The target is an Rrf2 family transcriptional regulator from bacteria, and the sequence shown may be one domain of it.

Target: MLLSQRCEYAIRTALYLAAADRGGYVAVREISEALNIPRPFLAKTVQDLTGAGVFTSMRGPAGGLALARPAGQITLKEVVLAVDGADIFTECVLGLPGCGDRKPCPLHEQWAPARARVHDMFAGATLADTAARTLAGDFRLALAREAA

Starting binder: NNLNAKIFAIYLLGQQAIEAGGKSARADRKFAYLRRRLRRMERRYRGKDRRMVRKIRRIMRLLRRIERLVKKGTLTRKKLRRIVRRMLRVANA

In silico complex, binder last:
């Protein structure tokens, strides 16, 4: 998979919070139930994205999760960096260290442009715009069945 | 206390129910959970915010409409979007 399972869940959670807008904090259990995401993945996601300044959390009965910044100011790239790091945007497709123009692998000339396009997709997509598409059409964020 | 989040959860569950071909024990349990969360929210505001209580009650009535359509197997994506947009107008009025 292009993204780790944790990162896939993190993006879905971030989009859920973006679609919830500025209505306040959302309980983690509500997110888990709505998206069919296992609670352990949400716990780690919360830790990573709060540390990156994407989520904010509050304890207590009115607490839960919210976006730390406006959804129009947060990109999908920020979520990917917080959970999976920069490797998807920088690594050799064959995993060779230092792969590049000076030390190319056999696929570098084909991979480098493809990787740049992947980067541009994530960097150019805000949480706000992506979440709005979910409400506007027949786009999906959750499986009909519980994920493994 | 995020009413918009609960509405979005209803939307996602409705989509899942359509994809699953209608009613199921799993969908019934998740609709019941959402109803319980909405009732709990209503009780928190009872006697404190009459306008919020009215919004929640209206949203719960619209949720029951979605549930009936799921049970009959007649919920479409167009009907779901229309009902959810009405819920959002109620919440944000």
């Amino acid at each position: 998979m292009l993204l780790s399972q944790r990162c896939e869940y993190a993006i879905r959670t971030a989009l859920y919070l973006a679609a919830a807008d500025r209505g306040g904090y959302v309980a983690v259990r509500e997110i888990s139930e709505a998206l069919n995401i296992p609670r352990p993945f949400l716990a780690k996601t919360v830790q990573d994205l709060t540390g990156a300044g994407v989520f904010t959390s509050m304890r207590g009965p009115a607490g839960g999760l919210a976006l730390a910044r406006p959804a129009g100011q947060i990109t999908l790239k920020e979520v990917v960096l917080a959970v999976d790091g920069a490797d998807i945007f920088t690594e050799c497709v064959l995993g060779l260290p230092g792969c590049g123009d000076r030390k190319p692998c056999p696929l570098h000339e084909q991979w480098a442009p493809a990787r740049a396009r992947v980067h541009d997709m994530f960097a150019g997509a805000t949480l706000a715009d992506t979440a709005a598409r979910t409400l506007a059409g027949d786009f999906r964020l959750a499986l009909a069945r519980e994920a493994a | 206390n995020n009413l918009n989040a609960k509405i979005f959860a209803i939307y996602l569950l409705g989509q899942q129910a359509i994809e699953a071909g209608g009613k199921s024990a799993r969908a019934d349990r998740k609709f019941a959970y959402l109803r319980r969360r909405l009732r709990r929210m209503e009780r928190r505001y009872r006697g404190k915010d009459r306008r919020m209580v009215r919004k929640i009650r209206r949203i719960m009535r619209l949720l029951r409409r979605i549930e009936r359509l799921v049970k009959k197997g007649t919920l479409t994506r167009k009907k779901l979007r229309r009902i959810v947009r009405r819920m959002l107008r109620v919440a944000n009025a």

Every structure and every binding effect described here comes from computation; none has been measured.

The first round tests K6Q, on the binder's first helix. Our calculations indicate that this swap strongly disfavors complex formation with the target, so the starting design remains the parent. In the parent, the binder's Lys6 forms a salt bridge with Glu30, on a target helix. Glutamine is polar but uncharged, so it cannot replace that ionic pairing, which probably contributes to the loss. The model gives no reliable pose for the variant, so its new contacts can't be read.

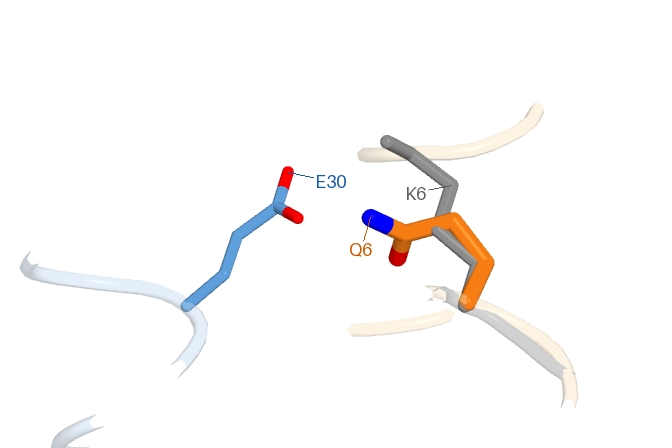
K6Q in close-up, laid onto the earlier design's pose, with the old side chain in gray, the new one in orange and the target's Glu30 in blue. In every panel, a dashed line is a polar contact in that particular model; only those that persist from model to model count as bonds in the text.

Next comes K30H, on the binder's second helix. The variant's engagement with the target likely fades, and the parent stays. Lys30 makes a salt bridge with the target's Glu33, and its side chain also hydrogen-bonds to that residue's backbone and to Asn36 in a nearby loop. His30 keeps a hydrogen bond to Glu33 and packs against it, but the other links go. Histidine is shorter than lysine and often uncharged near neutral pH, so it is plausibly a weaker partner for an acidic residue. The binder's Arg26 picks up a hydrogen bond to the Glu33 backbone, which doesn't appear to compensate.

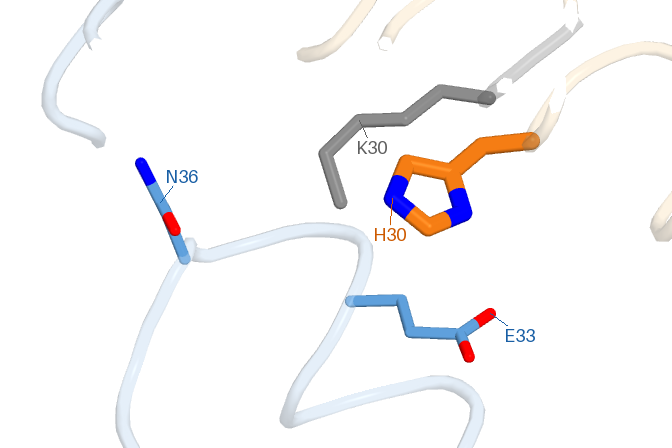
K30H in close-up, with the target's Glu33 and Asn36.

The third round pairs K6R, on helix 1, with R81A, on helix 4. When the two are modeled together, the complex is predicted to be heavily destabilized, and the parent is unchanged. The parent has two salt bridges at these positions: binder Lys6 with target Glu30, and binder Arg81 with target Asp138. Arginine keeps the positive charge at position 6, whereas alanine removes it at position 81. Losing the charge opposite Asp138 may well hurt, but with both swaps made at once and no dependable pose, the blame can't be divided.

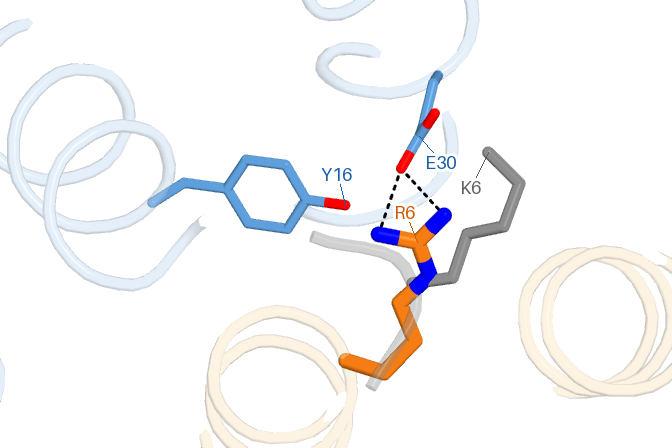
K6R in close-up, with the target's Tyr16 and Glu30.

Round four also makes two swaps: L13F on helix 1 and R37L on helix 2. Binding of the target is predicted to improve, and this double variant becomes the parent. Leu13 has no steady contact with the target beforehand; Phe13 packs on Glu33 and Ala34. Arg37 only grazes Ala27 and Glu30, while Leu37 settles against Glu30. The larger aromatic ring at position 13 probably buries more surface, though the round doesn't show which swap matters more. The gain also comes despite some losses, including the hydrogen bond from the binder's Gln16 to the Ala34 backbone.

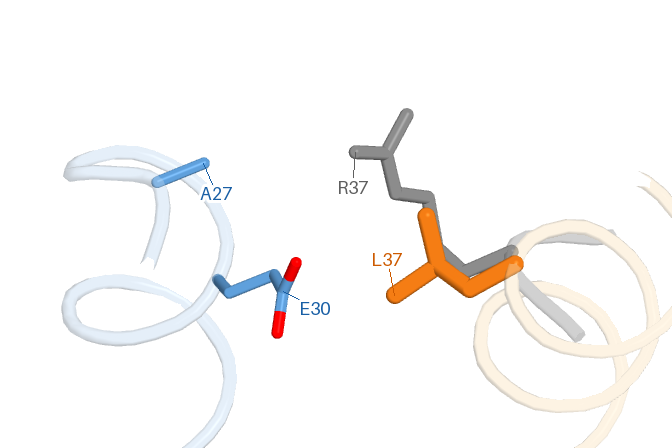
R37L in close-up, with the target's Ala27 and Glu30.

The fifth round tries N2H, in the loop at the start of the binder. Our calculations indicate that it strongly disfavors complex formation, so the parent stays. The Asn2 side chain hydrogen-bonds to the backbone of the target's Ala20 and Gly24, and it also packs on Gly23, Gly24 and Val26. Histidine is polar too, but its ring is bulkier, and this close-fitting spot may not have room for it. No trustworthy pose is available to check that idea.

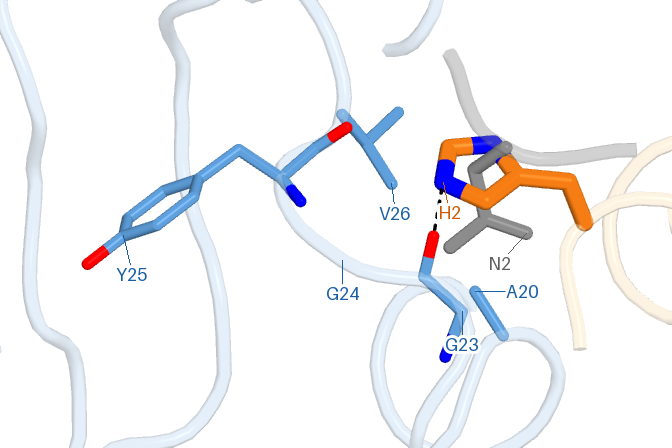
N2H in close-up, with the target's Ala20, Gly23, Gly24, Tyr25 and Val26.

In round six, Y11Q and E19Y go into helix 1 together. The variant's engagement with the target likely fades, and the parent is kept. Tyr11 packs on the target's Thr134 and Leu135 and hydrogen-bonds to the backbone of Thr134 and Gly137. Gln11 keeps only the Thr134 contacts. At position 19, the glutamate's salt bridge with the target's Arg140 gives way to tyrosine packing on Arg140 and Ala144. Losing an aromatic ring at one site and a negative charge at the other could each cost something, and the two effects can't be separated. The whole binder also shifts in its pose, gaining some contacts and dropping several made by Asn2.

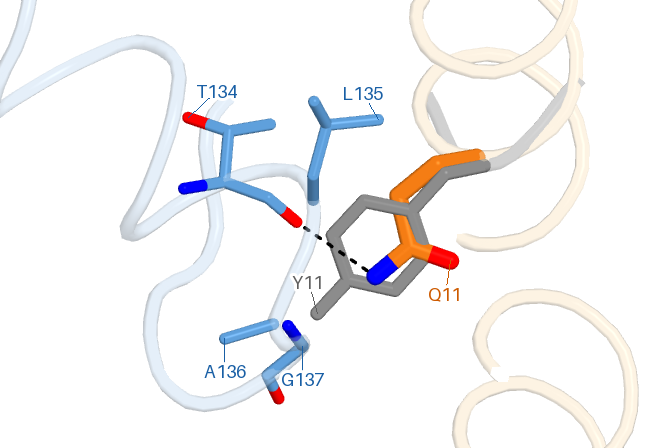
Y11Q in close-up, with the old binder laid onto the new pose, and the target's Thr134, Leu135, Ala136 and Gly137.

Round seven is Q15S, again on helix 1. When this swap is modeled, the complex is predicted to be strongly destabilized, and the parent holds. The Gln15 side chain hydrogen-bonds to the backbone of Phe139, in the target's C-terminal loop. Serine is also polar but considerably shorter, so it may fail to reach. The pose is too uncertain to confirm this.

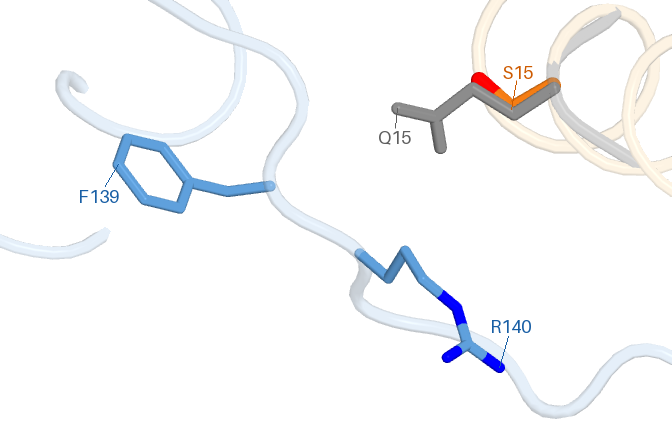
Q15S in close-up, laid onto the earlier design's pose, with the target's Phe139 and Arg140.

Round eight returns to the binder's opening loop with N2F. Predicted binding deteriorates sharply, and the parent stays as it is. The swap removes the same asparagine, with its hydrogen bonds to the backbone of Ala20 and Gly24. Phenylalanine can't make side-chain hydrogen bonds of that kind, and like histidine it is bulkier than asparagine. Two different rings have now been tried here with the same predicted result, which fits the idea of a small, polar site. Once more, the variant's own pose is unreliable.

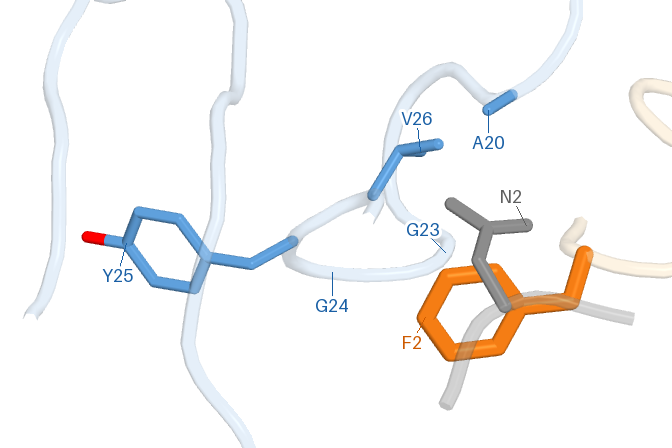
N2F in close-up, with the target's Ala20, Gly23, Gly24, Tyr25 and Val26.

Round nine makes F8M, on the face of helix 1 that meets the target's greasy surface. Our calculations indicate that the swap favors complex formation, and it joins the parent. Phe8 packs on Tyr16, Ala19, Thr134, Leu135 and Leu141. Met8 holds on to the first four, so the site stays hydrophobic. Methionine's flexible chain may simply fit this pocket more easily than a rigid ring. Nearby, Asn2 exchanges its contacts with Gly24 and Val26 for hydrogen bonds to the backbone of Gly23 and Tyr25.

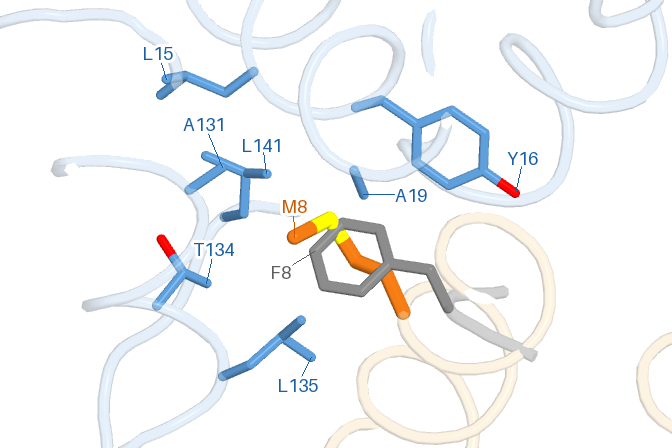
F8M in close-up, with the target's Leu15, Tyr16, Ala19, Ala131, Thr134, Leu135 and Leu141.

Round ten is L34A, on helix 2. The variant's engagement with the target likely intensifies, and the swap is carried forward into the parent. Neither Leu34 nor Ala34 has a steady contact with the target. The one change recorded at the interface is distant: the binder's Arg77, on helix 4, now packs on the target's Asp138. That is a thin basis for an explanation, so the cause of the gain remains open.

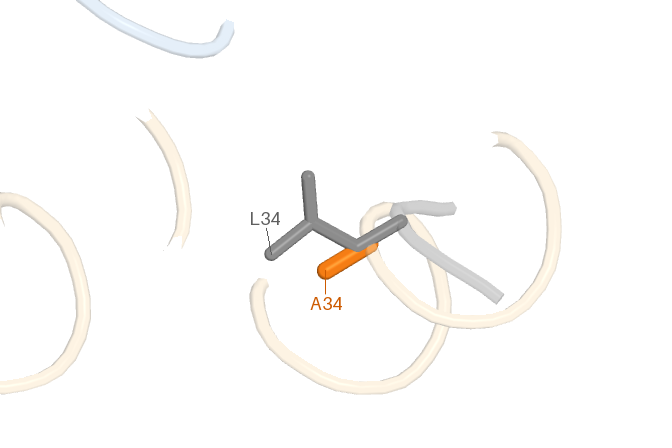
L34A in close-up, where no target residue is close enough to be drawn.

Round eleven combines F13L, which restores the original leucine, with R26E on helix 2. When both are modeled, the complex is predicted to be heavily destabilized, and the parent remains. Phe13 packs on the target's Glu33 and Ala34, while Arg26 hydrogen-bonds to Asn36 and to the backbone of Ala144. The pair gives up an aromatic ring and reverses a charge, and either change might be harmful. With no firm pose, this round alone can't tell them apart.

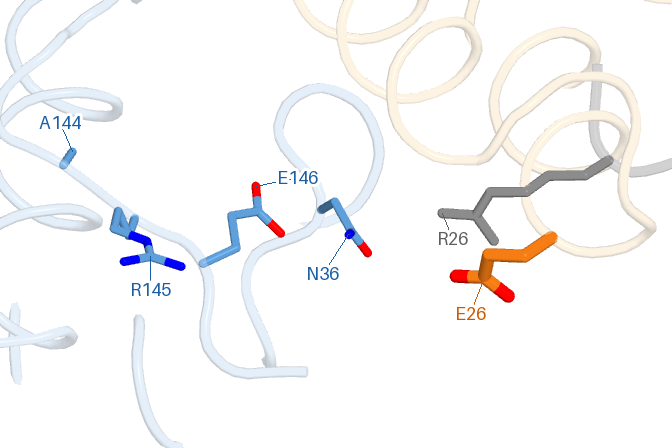
R26E in close-up, with the target's Asn36, Ala144, Arg145 and Glu146.

Round twelve tests A27L, on helix 2. Predicted binding remains comparable, so the parent is not replaced. Neither the alanine nor the leucine makes a steady contact with the target, which fits the flat result: extra greasy bulk does little where it meets nothing.

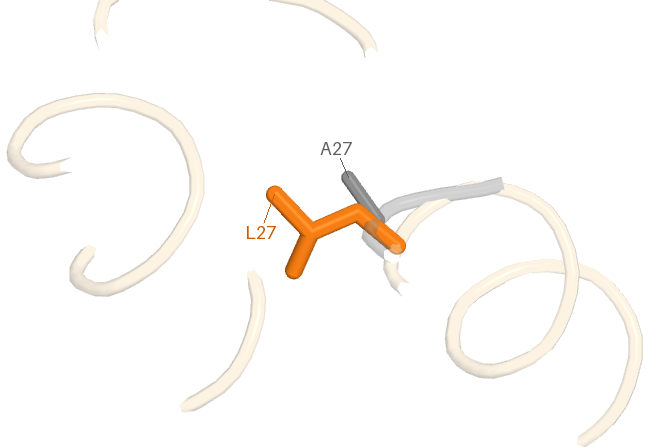
A27L in close-up, where no target residue is close enough to be drawn.

Round thirteen is R29F, also on helix 2. Our calculations indicate that it disfavors complex formation, and the parent stays. Arg29 forms a salt bridge with the target's Glu33; Phe29 hardly touches that residue. An uncharged ring can't replace an ionic partner, which likely explains at least part of the loss. Small rearrangements follow along helix 1, where Lys6 no longer packs on Glu30 and Met8 no longer packs on Thr134.

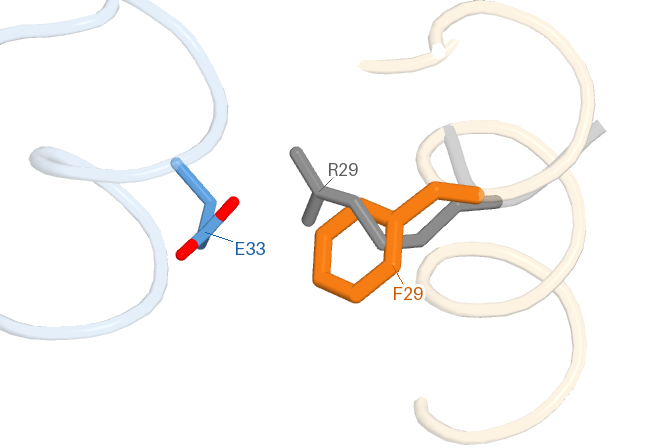
R29F in close-up, with the target's Glu33.

Round fourteen makes R26E by itself. The variant's engagement with the target likely fades, and the parent is retained. Arg26 loses its hydrogen bonds to Asn36 and to the Ala144 backbone, and Glu26 forms a salt bridge with the target's Arg145 instead. The new charge pair is sensible chemistry, yet it apparently doesn't repay what the arginine provided. This swap alone is predicted to do less damage than it did alongside F13L, which hints that Phe13 is worth keeping.

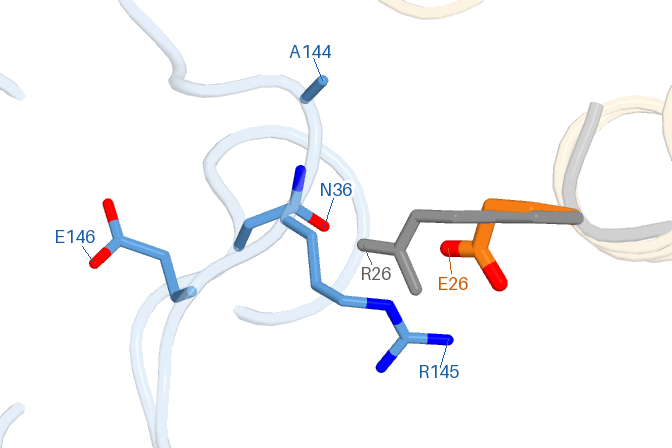
R26E in close-up, made as a single swap, with the target's Asn36, Ala144, Arg145 and Glu146.

Round fifteen is L69A, on helix 3. When it is modeled, the complex is predicted to be essentially unaffected, and the parent stands. Position 69 has no steady contact with the target before or after the swap, so a neutral result is unsurprising.

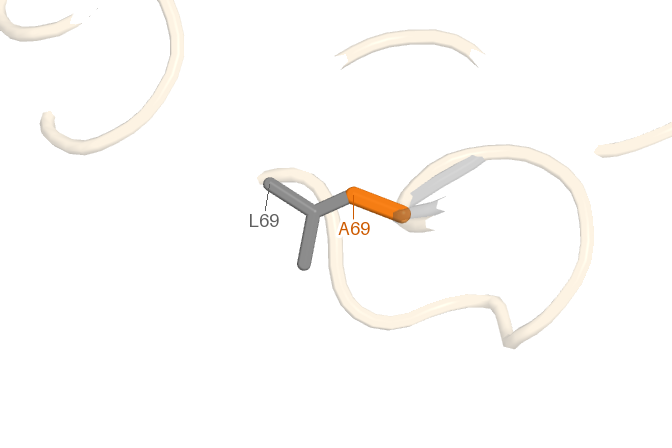
L69A in close-up, where no target residue is close enough to be drawn.

Round sixteen tries L37Y, on helix 2. Binding is predicted to deteriorate sharply, so the parent keeps Leu37. Both side chains pack on the target's Glu30, and the only recorded loss is Arg26's hydrogen bond to the Ala144 backbone. Tyrosine is larger and more polar than leucine, but the contacts don't account for so big a drop.

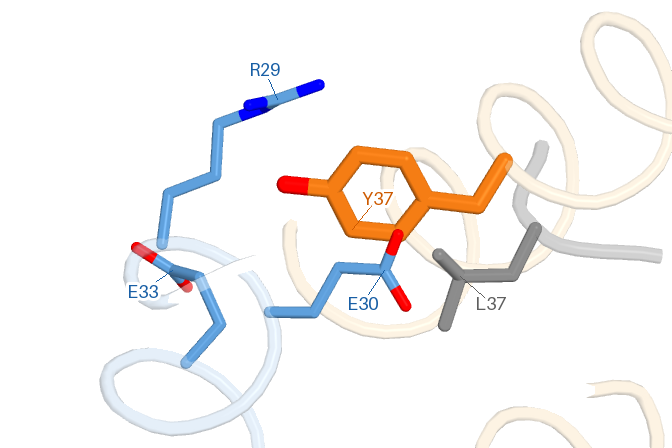
L37Y in close-up, with the target's Arg29, Glu30 and Glu33.

Round seventeen is Q16Y, on helix 1. Our calculations indicate that it disfavors complex formation, and the parent is unchanged. Gln16 hydrogen-bonds to the target's Asn36 and packs on Ala144. Tyr16 of the binder keeps the packing but loses the hydrogen bond, a likely reason for the decline.

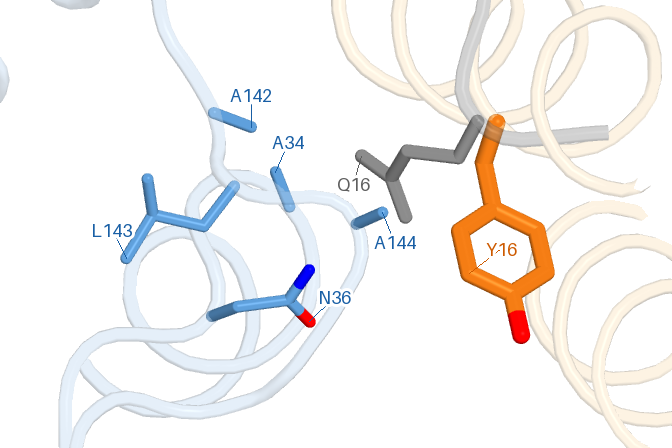
Q16Y in close-up, with the target's Ala34, Asn36, Ala142, Leu143 and Ala144.

The overall best is therefore the parent from round ten, which carries L13F, R37L, F8M and L34A. It is predicted to bind far better than the starting design.

Final binder: NNLNAKIMAIYLFGQQAIEAGGKSARADRKFAYARRLLRRMERRYRGKDRRMVRKIRRIMRLLRRIERLVKKGTLTRKKLRRIVRRMLRVANA

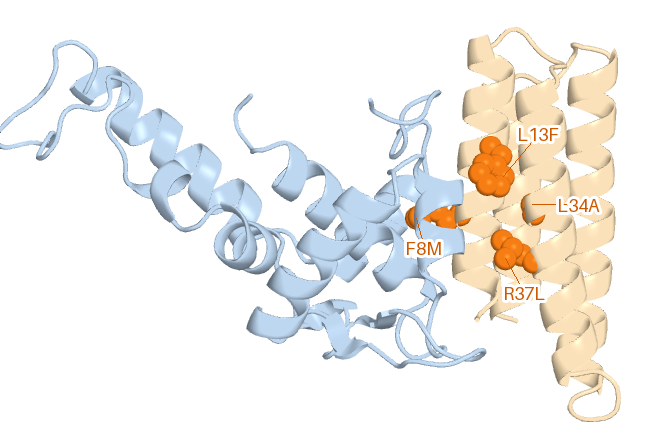
The whole final complex, with the target in pale blue, the binder in pale orange, and the side chains that differ from the start as orange spheres.

What this target wants from a binder, as far as the predictions go, is a first helix that is greasy in the middle of its contact face and polar or charged around it. Position 8 faces Tyr16, Ala19 and Leu135 of the target and favors a hydrophobic side chain, with methionine preferred to phenylalanine. Position 13 favors phenylalanine against Glu33 and Ala34, though every test of it came with a second swap. Tyr11 and Glu19 look worth keeping, but they were only changed together.

The target's acidic residues, Glu30, Glu33 and Asp138, call for positive charge. The predictions favor lysine at position 6 and at position 30, and arginine at position 29. Arginine at position 6 and the loss of Arg81 were tested only as a pair, so neither verdict is settled. Positive charge is not welcome everywhere, however: Arg36 lies close to the target's Arg29, a like-charge pairing that no round tested.

Polar side chains of the right size matter at the edges. The predictions favor asparagine at position 2, glutamine at positions 15 and 16, and arginine at position 26, all of which hydrogen-bond to the target. Avoid aromatic rings at positions 2 and 16, a shortened side chain at 15, and a negative charge at 26. At position 37, leucine is favored over tyrosine, for reasons the contacts leave unclear. Away from the interface, positions 27 and 69 tolerate a change with little predicted effect, while the benefit of alanine at 34 is a reminder that a residue can matter without touching the target.